User: Which surface of the Sigma 54 modulation/S30EA-like ribosomal protein from Pseudomonadota does this antibody cover? Here are the sequences, with HC as the heavy chain, LC as the light chain, and each chain numbered sequentially from 1.
Target: MRIKISTDNSMDGSEGLANAIRDLVQNELTNLEDHISSIEVHLSNPVGGTKGETEKHCMLEARLKGQKPTVVTHTALTAEQAAKGAASKMKSSLGSILGKQGDDHQSIRGDLEG
Starting antibody: VH: EVQLVESGGGLVQPGGSLRLSCAASGYTFSSSLMNWVRQAPGKGLEWMGWIYPSSGRTIYADSVKGRFTFSLDTSKSTAYLQMNSLRAEDTAVYYCARQEWGDVLDYWGQGTLVTVSS VL: DIQMTQSPSSLSASVGDRVTITCKASQNIIDSLAWYQQKPGKAPKALIYSANRLQSGVPYRFSGSGSGTDFTLTISSLQPEDFATYYCQQTFVVPYTFGQGTKVEIK

Folding the sequences together gives this model.
């Protein structure tokens, strides 16, 4: 499963952060990896959020084989939390799509609900 | 204080083009997604998509994909909506809105009316 | 796409009434739901985010509840300035669809 990590110019683009995010997303979506052709993760660090804390935003785009991309977002206090929240939403969304396609087969594991 | 001001609306013929502007102030422009939402007269709200000001990454609703383009001028803290191949069903008030925590649209402009009519 | 269905489409109420508006998602969206208020000729204003969190500056008579597919906006004691149209929006997966709106009118 190929996972591309992109950060905006305001974020420190450390290899450690990119690897941690890649691992988080891969682990969350591992049960679906045979169905996924590509994943893109976009991280941003919006400075000056109105809730009084620096927030992080994650957009996660996944493409099922032969399908339009699915896109989710999540905002959290850390990049890791934002990515994990987005990955959980993606797992639920993709599981719902695949459940409809494979309703005569139980090929999707029982953790389709995030 | 956060403010968003749309401009550029008006009357245009079907097949025509129009560019809308959304001038932002009172916050760091690059820190929040800019959304476009429209509302046909007497109807509900339709999400059209967003642009990341920090990267220029865009996502479009299917109803406008290929015909509408979001763009930015960060030096002016301004987002743009280029509308091409306009149709009567594109007649609406067009809003820009800032996306914040919980992905809520917390600040909206006043809207600008686009009328597509022969 | 996730469809968001609001009930009722409209209602009439008196100042001081308790008003409830419901929003049903066509699939589980956990708590990824916002509520907006719109008065005629004006832009929407955010009221609630993440299903039940009150936006800054919004009066405490507004509250949100629910999770999964069924969500409620409650106005505990309706005030004259609350006569408006209310919209829910899911923010779980793109496209971020709105409900069709609920118009709250004076009786």
């Amino acid at each position: 499963m190929r996972i591309k990590i992109s950060t905006d110019n305001s974020m420190d683009g450390s290899e450690g952060l990119a690897n941690a995010i890649r691992d988080l997303v891969q682990n969350e979506l591992t049960n679906l990896e045979d169905h996924i052709s590509s994943i893109e993760v976009h991280l941003s660090n919006p400075v000056g959020g109105t809730k009084g804390e620096t927030e992080k935003h994650c957009m996660l785009e996944a493409r099922l084989k032969g399908q339009k991309p699915t896109v989710v977002t999540h905002t959290a206090l850390t990049a890791e939390q934002a990515a994990k929240g987005a990955a959980s939403k993606m797992k639920s969304s993709l599981g719902s799509i695949l459940g409809k396609q494979g309703d005569d087969h139980q090929s999707i594991r029982g953790d389709l609900e995030g | 204080e956060v403010q968003l001001v749309e401009s550029g609306g008006g009357l245009v013929q079907p097949g025509g083009s129009l560019r809308l502007s959304c001038a932002a102030s009172g916050y760091t422009f690059s820190s929040s997604l800019m959304n476009w939402v429209r509302q046909a007269p007497g109807k509900g709200l339709e999400w059209m998509g967003w642009i990341y000001p920090s990267s220029g990454r865009t996502i479009y609703a299917d109803s406008v994909k290929g015909r509408f383009t979001f763009s930015l001028d960060t030096s002016k803290s301004t987002a743009y909506l280029q509308m091409n191949s306009l149709r009567a069903e594109d007649t609406a008030v067009y809003y820009c809105a800032r996306q914040e925590w919980g992905d809520v649209l917390d600040y909206w402009g006043q809207g600008t009316l686009v009328t597509v009519s022969s | 796409d996730i469809q968001m269905t609001q009930s009722p489409s409209s209602l009439s109420a008196s100042v001081g009434d308790r008003v409830t508006i419901t929003c049903k998602a066509s699939q589980n969206i956990i708590d990824s739901l916002a509520w907006y208020q719109q008065k005629p000729g004006k832009a929407p204003k955010a009221l609630i985010y993440s299903a039940n969190r009150l936006q800054s500056g919004v009066p405490y008579r507004f509250s949100g509840s629910g999770s999964g597919t069924d969500f409620t906006l409650t106005i505990s004691s309706l005030q004259p300035e609350d006569f408006a149209t209310y919209y829910c929006q899911q923010t779980f997966v793109v496209p971020y669809t709105f409900g069709q709106g609920t118009k709250v009118e004076i009786k």

Reply: It covers a strand surface that includes target H57, M59 and V71 to T73, together with the edge of a helix at target K89 and S92. HC lies over most of the strands and reaches loop residues D8 and E55, while LC covers V71 to T73 and the helix. Every structure and every outcome here comes from model predictions, and experiments could tell a different story about binding.

User: On the starting antibody, what do HC L33W in CDR-H1 and HC E100G in CDR-H3 do together?

Reply: This design comes out ahead in the prediction and becomes the best design so far. L33 rests against target H57; W33 does too, and adds a hydrogen bond to it. E100 sits near target E55, two negative charges together, and G100 leaves only a light contact there. HC Y52 also moves from target M59 to D8 and S44. Relief of the charge clash may help, but the two changes are not separated.

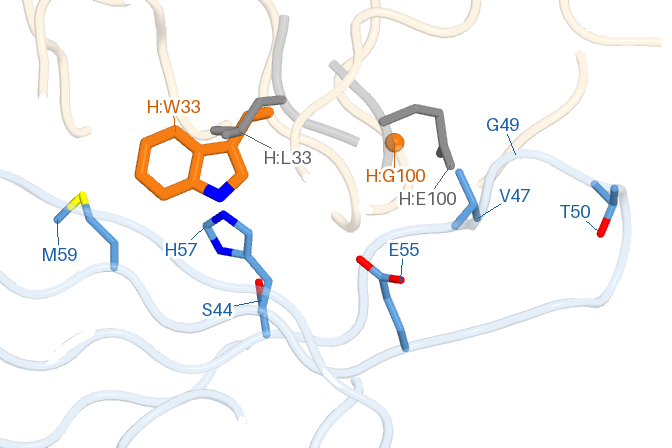
HC L33W and E100G near target E55 and H57, with old side chains in gray, new ones in orange and target residues in blue. Throughout, dashed lines are the polar contacts of just the one model drawn; the text counts only contacts that most of the models share.

User: Next, on that design, what about HC I59L in CDR-H2 with HC G100N and D106N in CDR-H3?

Reply: It comes out level in the prediction, so the best design so far stays. I59 lightly touches target M59 and V71, and L59 settles against V71. N100 makes only glancing contacts, now including target T75, and residue 106 has no steady contact either way. Isoleucine and leucine are similar in size and greasiness, which may be why little changes, although the pose does shift.

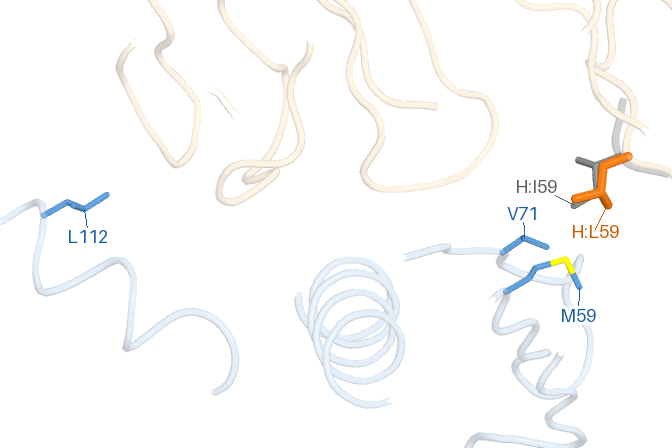
HC I59L beside target M59 and V71.

User: What if HC D103P in CDR-H3 is paired with LC S32N in CDR-L1?

Reply: That design comes out far behind in the prediction, and the best design so far is kept. D103 hydrogen-bonds to target H57 and T73, and LC S32 to target K89. With both changed, the model gives no pose reliable enough to read new contacts from. Proline cannot replace the acid's hydrogen bonds, a likely cost, but the share owed to S32N is unknown.

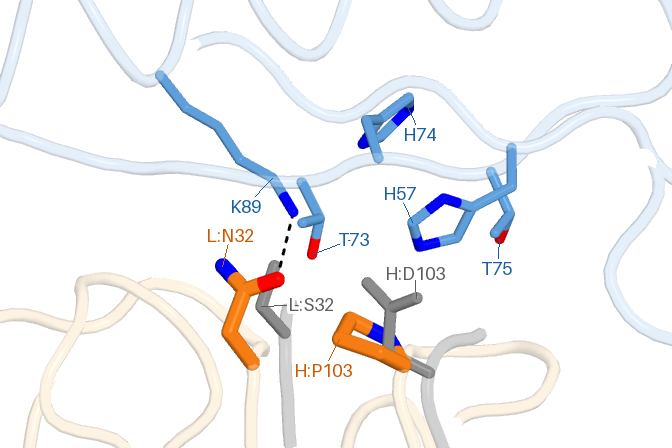
HC D103P and LC S32N, with target H57, T73 and K89 among the residues drawn.

User: And HC S54T in CDR-H2 with HC G100P in CDR-H3?

Reply: Far behind again in the prediction, so nothing carries forward. S54 grazes target D8 and N9, and G100 grazes V47 and E55. The changed design has no dependable pose. Proline is much more rigid than glycine and may not suit this loop, though S54T could contribute too.

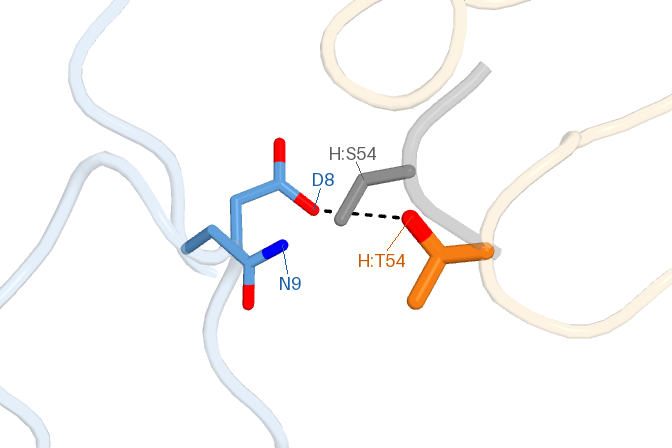
HC S54T near target D8 and N9.

User: How does HC T58I in CDR-H2 fare with HC D103H and LC S32D?

Reply: It comes out behind in the prediction, and the best design so far stands. Residue 58 has no steady contact before or after. H103 keeps the hydrogen bonds to target H57 and T73 and also rests on T73 and H74, while D32 forms a salt bridge with target K89. These contacts look at least as rich as the old ones, so they do not explain the result.

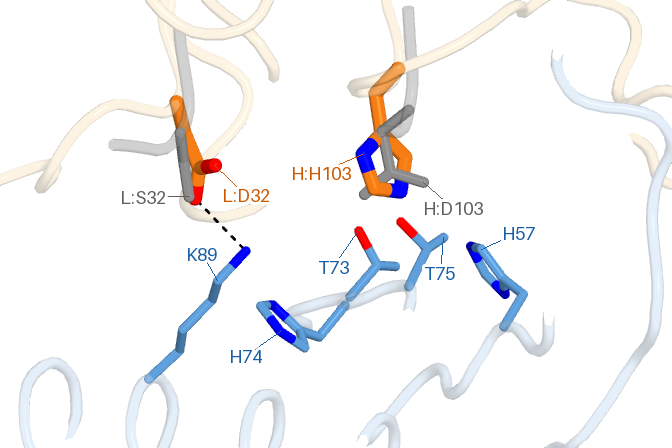
HC D103H and LC S32D, with target H57, T73, H74 and K89 among the residues drawn.

User: Suppose two CDR-H3 residues change, HC R98H and HC D103W.

Reply: The prediction puts this design behind, so it is not carried forward. R98 lies against target V47, which H98 only grazes. W103 spreads over H57, C58, M59, T73 and T75 but gives up the hydrogen bonds D103 made to H57 and T73. HC R57 gains a salt bridge with target E40, while HC W50 loses its contact with T73. The larger aromatic surface may not repay the lost polar contacts.

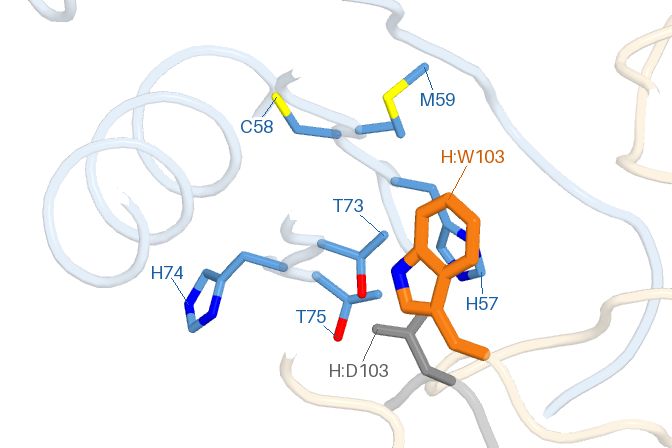
HC D103W across target H57, M59, T73 and T75.

User: What do two LC changes do, Q55F in CDR-L2 and T91S in CDR-L3?

Reply: They come out behind in the prediction, and the best design so far remains. Residue 55 has no steady target contact in either form, and residue 91 only skims target T73 and K89 in both. The contacts offer no explanation.

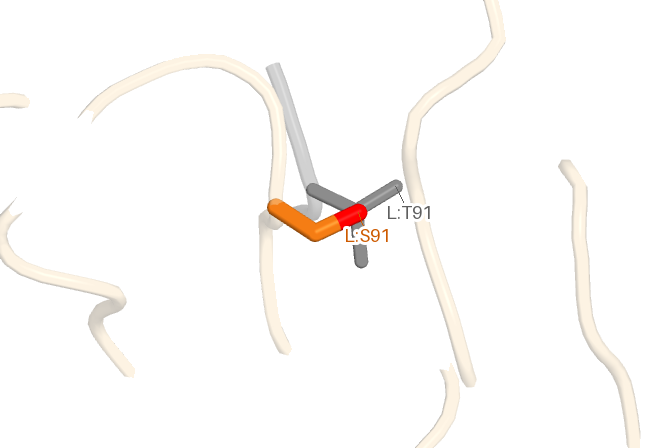
LC T91S, with no target residue close enough to be drawn.

User: Now try HC R57I in CDR-H2 and LC Y96F in CDR-L3.

Reply: This one comes out ahead in the prediction and becomes the best design so far. R57 has a salt bridge with target E61; I57 instead lies against H42 and M59. Y96 hydrogen-bonds to target T73, which F96 only brushes. Two polar contacts go, yet the design gains, perhaps because a greasy side chain suits M59. The two changes are untested apart.

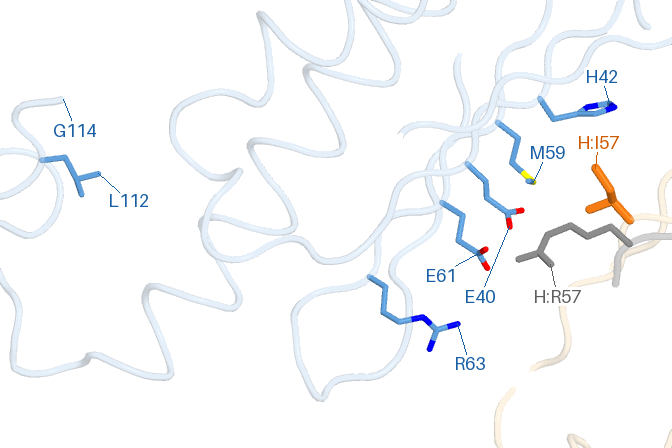
HC R57I, with target H42, M59 and E61 among the residues drawn.

User: On this design, what happens with HC S31Q in CDR-H1 and HC D103T?

Reply: It falls behind in the prediction, so the best design so far holds. S31 pairs backbone to backbone with target V47. Q31 touches S10 and V47, and its side chain hydrogen-bonds to the backbone of N45. T103 merely grazes H57, T73 and T75, without D103's hydrogen bonds. Losing the acid is a plausible cost, but S31Q may share it.

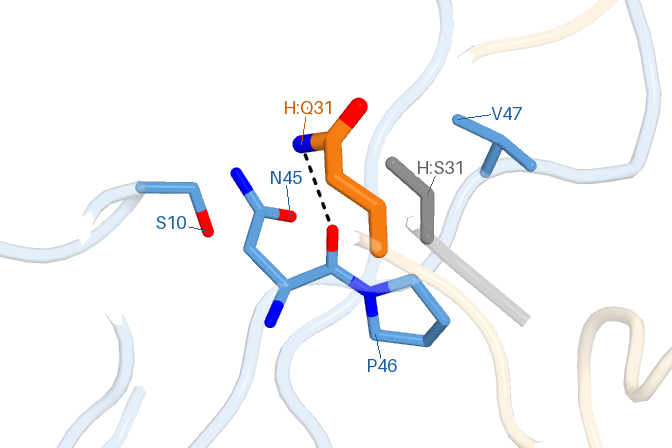
HC S31Q near target S10, N45, P46 and V47.

User: And HC T28V in CDR-H1 with LC S32T?

Reply: Behind in the prediction, with no change to the best design so far. T28 grazes target V47 and V28 has no steady contact. S32 hydrogen-bonds to target K89, while T32 only skims it. HC W101 also loses its contact with G48. Threonine's extra bulk may fit less well beside K89, though this pairing cannot prove it.

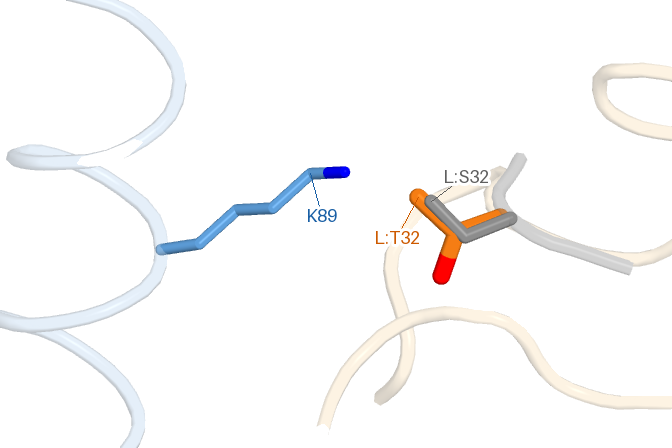
LC S32T beside target K89.

User: What about three LC changes together, S32T with F92Y and V94M in CDR-L3?

Reply: They come out far behind in the prediction and are dropped. T32 again loses the hydrogen bond to target K89. Y92 keeps F92's contacts with K89 and S92 and adds a hydrogen bond to S92; M94 keeps V94's backbone pairing and side-chain contact with V71. On HC, S31 loses its backbone pairing with target V47. Most direct contacts survive, so the size of the drop is not explained.

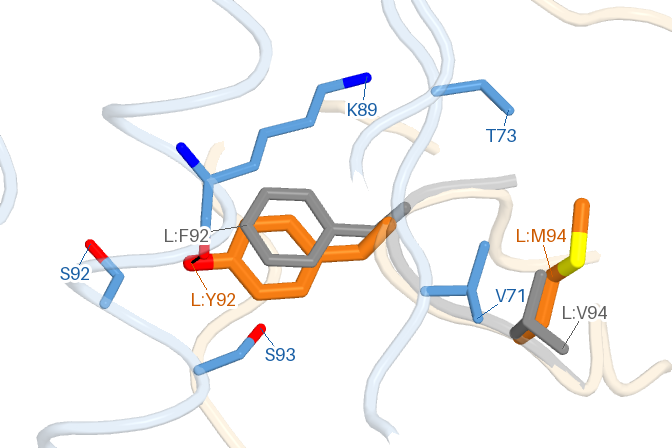
LC F92Y and V94M, with target V71, K89 and S92 among the residues drawn.

User: How about HC D103Q with LC S32Y?

Reply: This also comes out far behind in the prediction, leaving the best design so far in place. Q103 keeps a hydrogen bond to target T73 and its side chain adds one to the backbone of H74, but the bond to H57 goes. Y32 trades the hydrogen bond with K89 for one with H74, and rests on both residues. Glutamine lacks aspartate's negative charge, which may matter, but the contacts alone do not predict so large a loss.

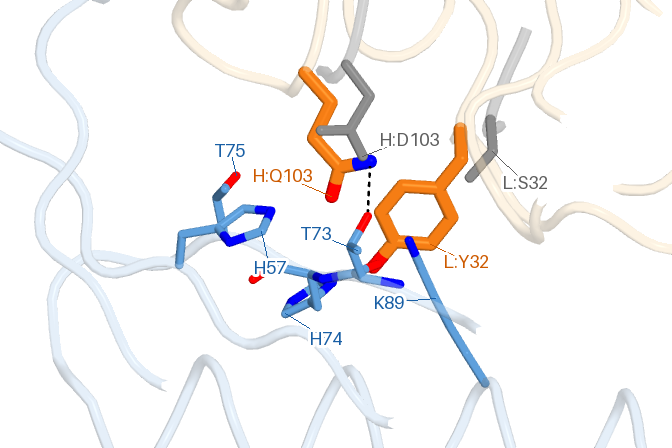
HC D103Q and LC S32Y near target H57, T73, H74 and K89.

User: Consider three HC changes: Y27H and W33Y in CDR-H1, and W101L in CDR-H3.

Reply: Together they come out ahead in the prediction and form the new best design so far. Y27 touches target V47, and H27 has no steady contact. W33 lies on H57 and M59, while Y33 keeps only H57. W101 covers G48, G49 and E55; L101 moves to E55, A76 and L77. The pose shifts, and HC R98 gains a salt bridge with target E55. Leucine's greasy side chain plausibly suits A76 and L77, but no single change can take the credit.

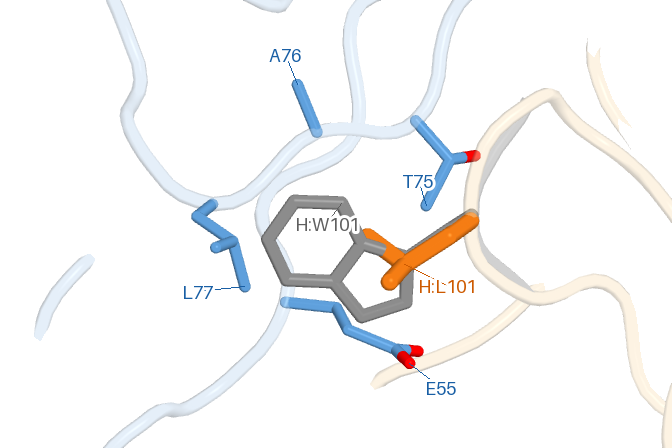
HC W101L near target E55, T75, A76 and L77, with the old binder laid onto the new pose.

User: From there, what do HC H27E and LC F92Q do?

Reply: The design comes out level in the prediction, so the previous best stays. Residue 27 has no steady contact in either form. F92 rests on target K89, S92 and S93. Q92 keeps K89, hydrogen-bonds through its side chain to that residue's backbone, and forms another hydrogen bond with S93. Polar contacts may roughly offset the lost aromatic packing.

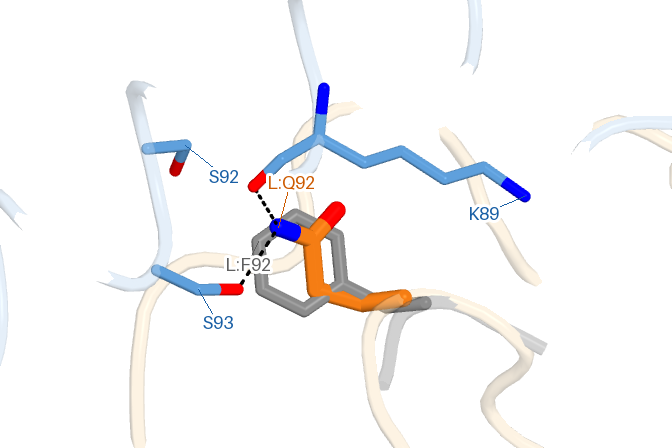
LC F92Q near target K89, S92 and S93.

User: And HC Y52W in CDR-H2, HC G100L and LC F92Y?

Reply: It comes out far behind in the prediction, and the best design so far is retained. Y52 contacts and hydrogen-bonds to target D8; W52 turns to H42, S44 and M59. G100 loses its backbone hydrogen bond to T75 when it becomes leucine, and Y92 keeps only K89. The pose shifts, and the salt bridge between HC R98 and target E55 disappears. Leucine's bulk in glycine's place may disturb the loop, but three changes are mixed here.

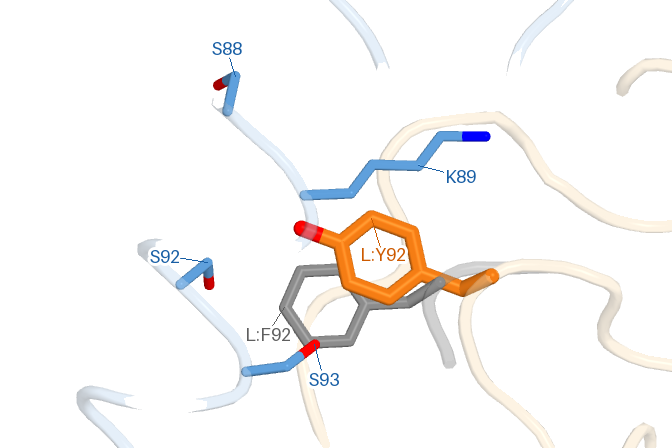
LC F92Y near target S88, K89, S92 and S93.

User: Which design is best overall?

Reply: The one with HC Y27H, W33Y and W101L added to the earlier gains. Relative to the start it carries HC Y27H, L33Y, R57I, E100G and W101L, plus LC Y96F, and it comes out far ahead of the start in the prediction.
Final antibody: VH: EVQLVESGGGLVQPGGSLRLSCAASGHTFSSSYMNWVRQAPGKGLEWMGWIYPSSGITIYADSVKGRFTFSLDTSKSTAYLQMNSLRAEDTAVYYCARQGLGDVLDYWGQGTLVTVSS VL: DIQMTQSPSSLSASVGDRVTITCKASQNIIDSLAWYQQKPGKAPKALIYSANRLQSGVPYRFSGSGSGTDFTLTISSLQPEDFATYYCQQTFVVPFTFGQGTKVEIK

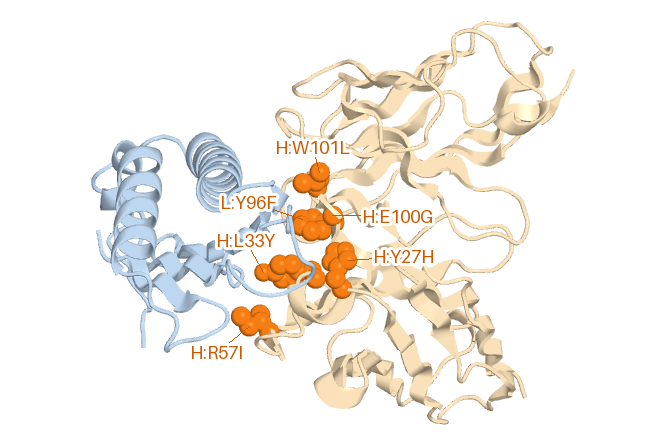
The whole final complex, with the target in pale blue, the binder in pale orange and the side chains that differ from the start as orange spheres.

User: So what does this target want from a binder?

Reply: The predictions favor an acid at HC 103. In the final model D103 bonds to target T73 and T75 and forms a salt bridge with K89; proline, histidine, tryptophan, threonine and glutamine all fell behind, though always alongside other changes. They also favor glycine at HC 100, where its backbone bonds to T75. Asparagine there was level in a mixed design, while designs with proline or leucine fell far behind.

Keep an aromatic at HC 33 against H57, a greasy residue at HC 57 by H42, and leucine at HC 101 by A76 and L77. These came in winning combinations, so their separate worth is unproven. HC Y52 and S54 serve D8, and R98 pairs with E55, a poor neighbor for another acid.

On LC, V94 pairs with V71 through its backbone, and F92 covers K89, S92 and S93. Glutamine at 92 was level in its pairing, while both designs with tyrosine there fell far behind. Keep S32 small: every replacement fell behind, always in company, even where new contacts to K89 appeared. The broader caution is to avoid trading D103's polar contacts for bulk, and not to judge a change by its number of contacts alone.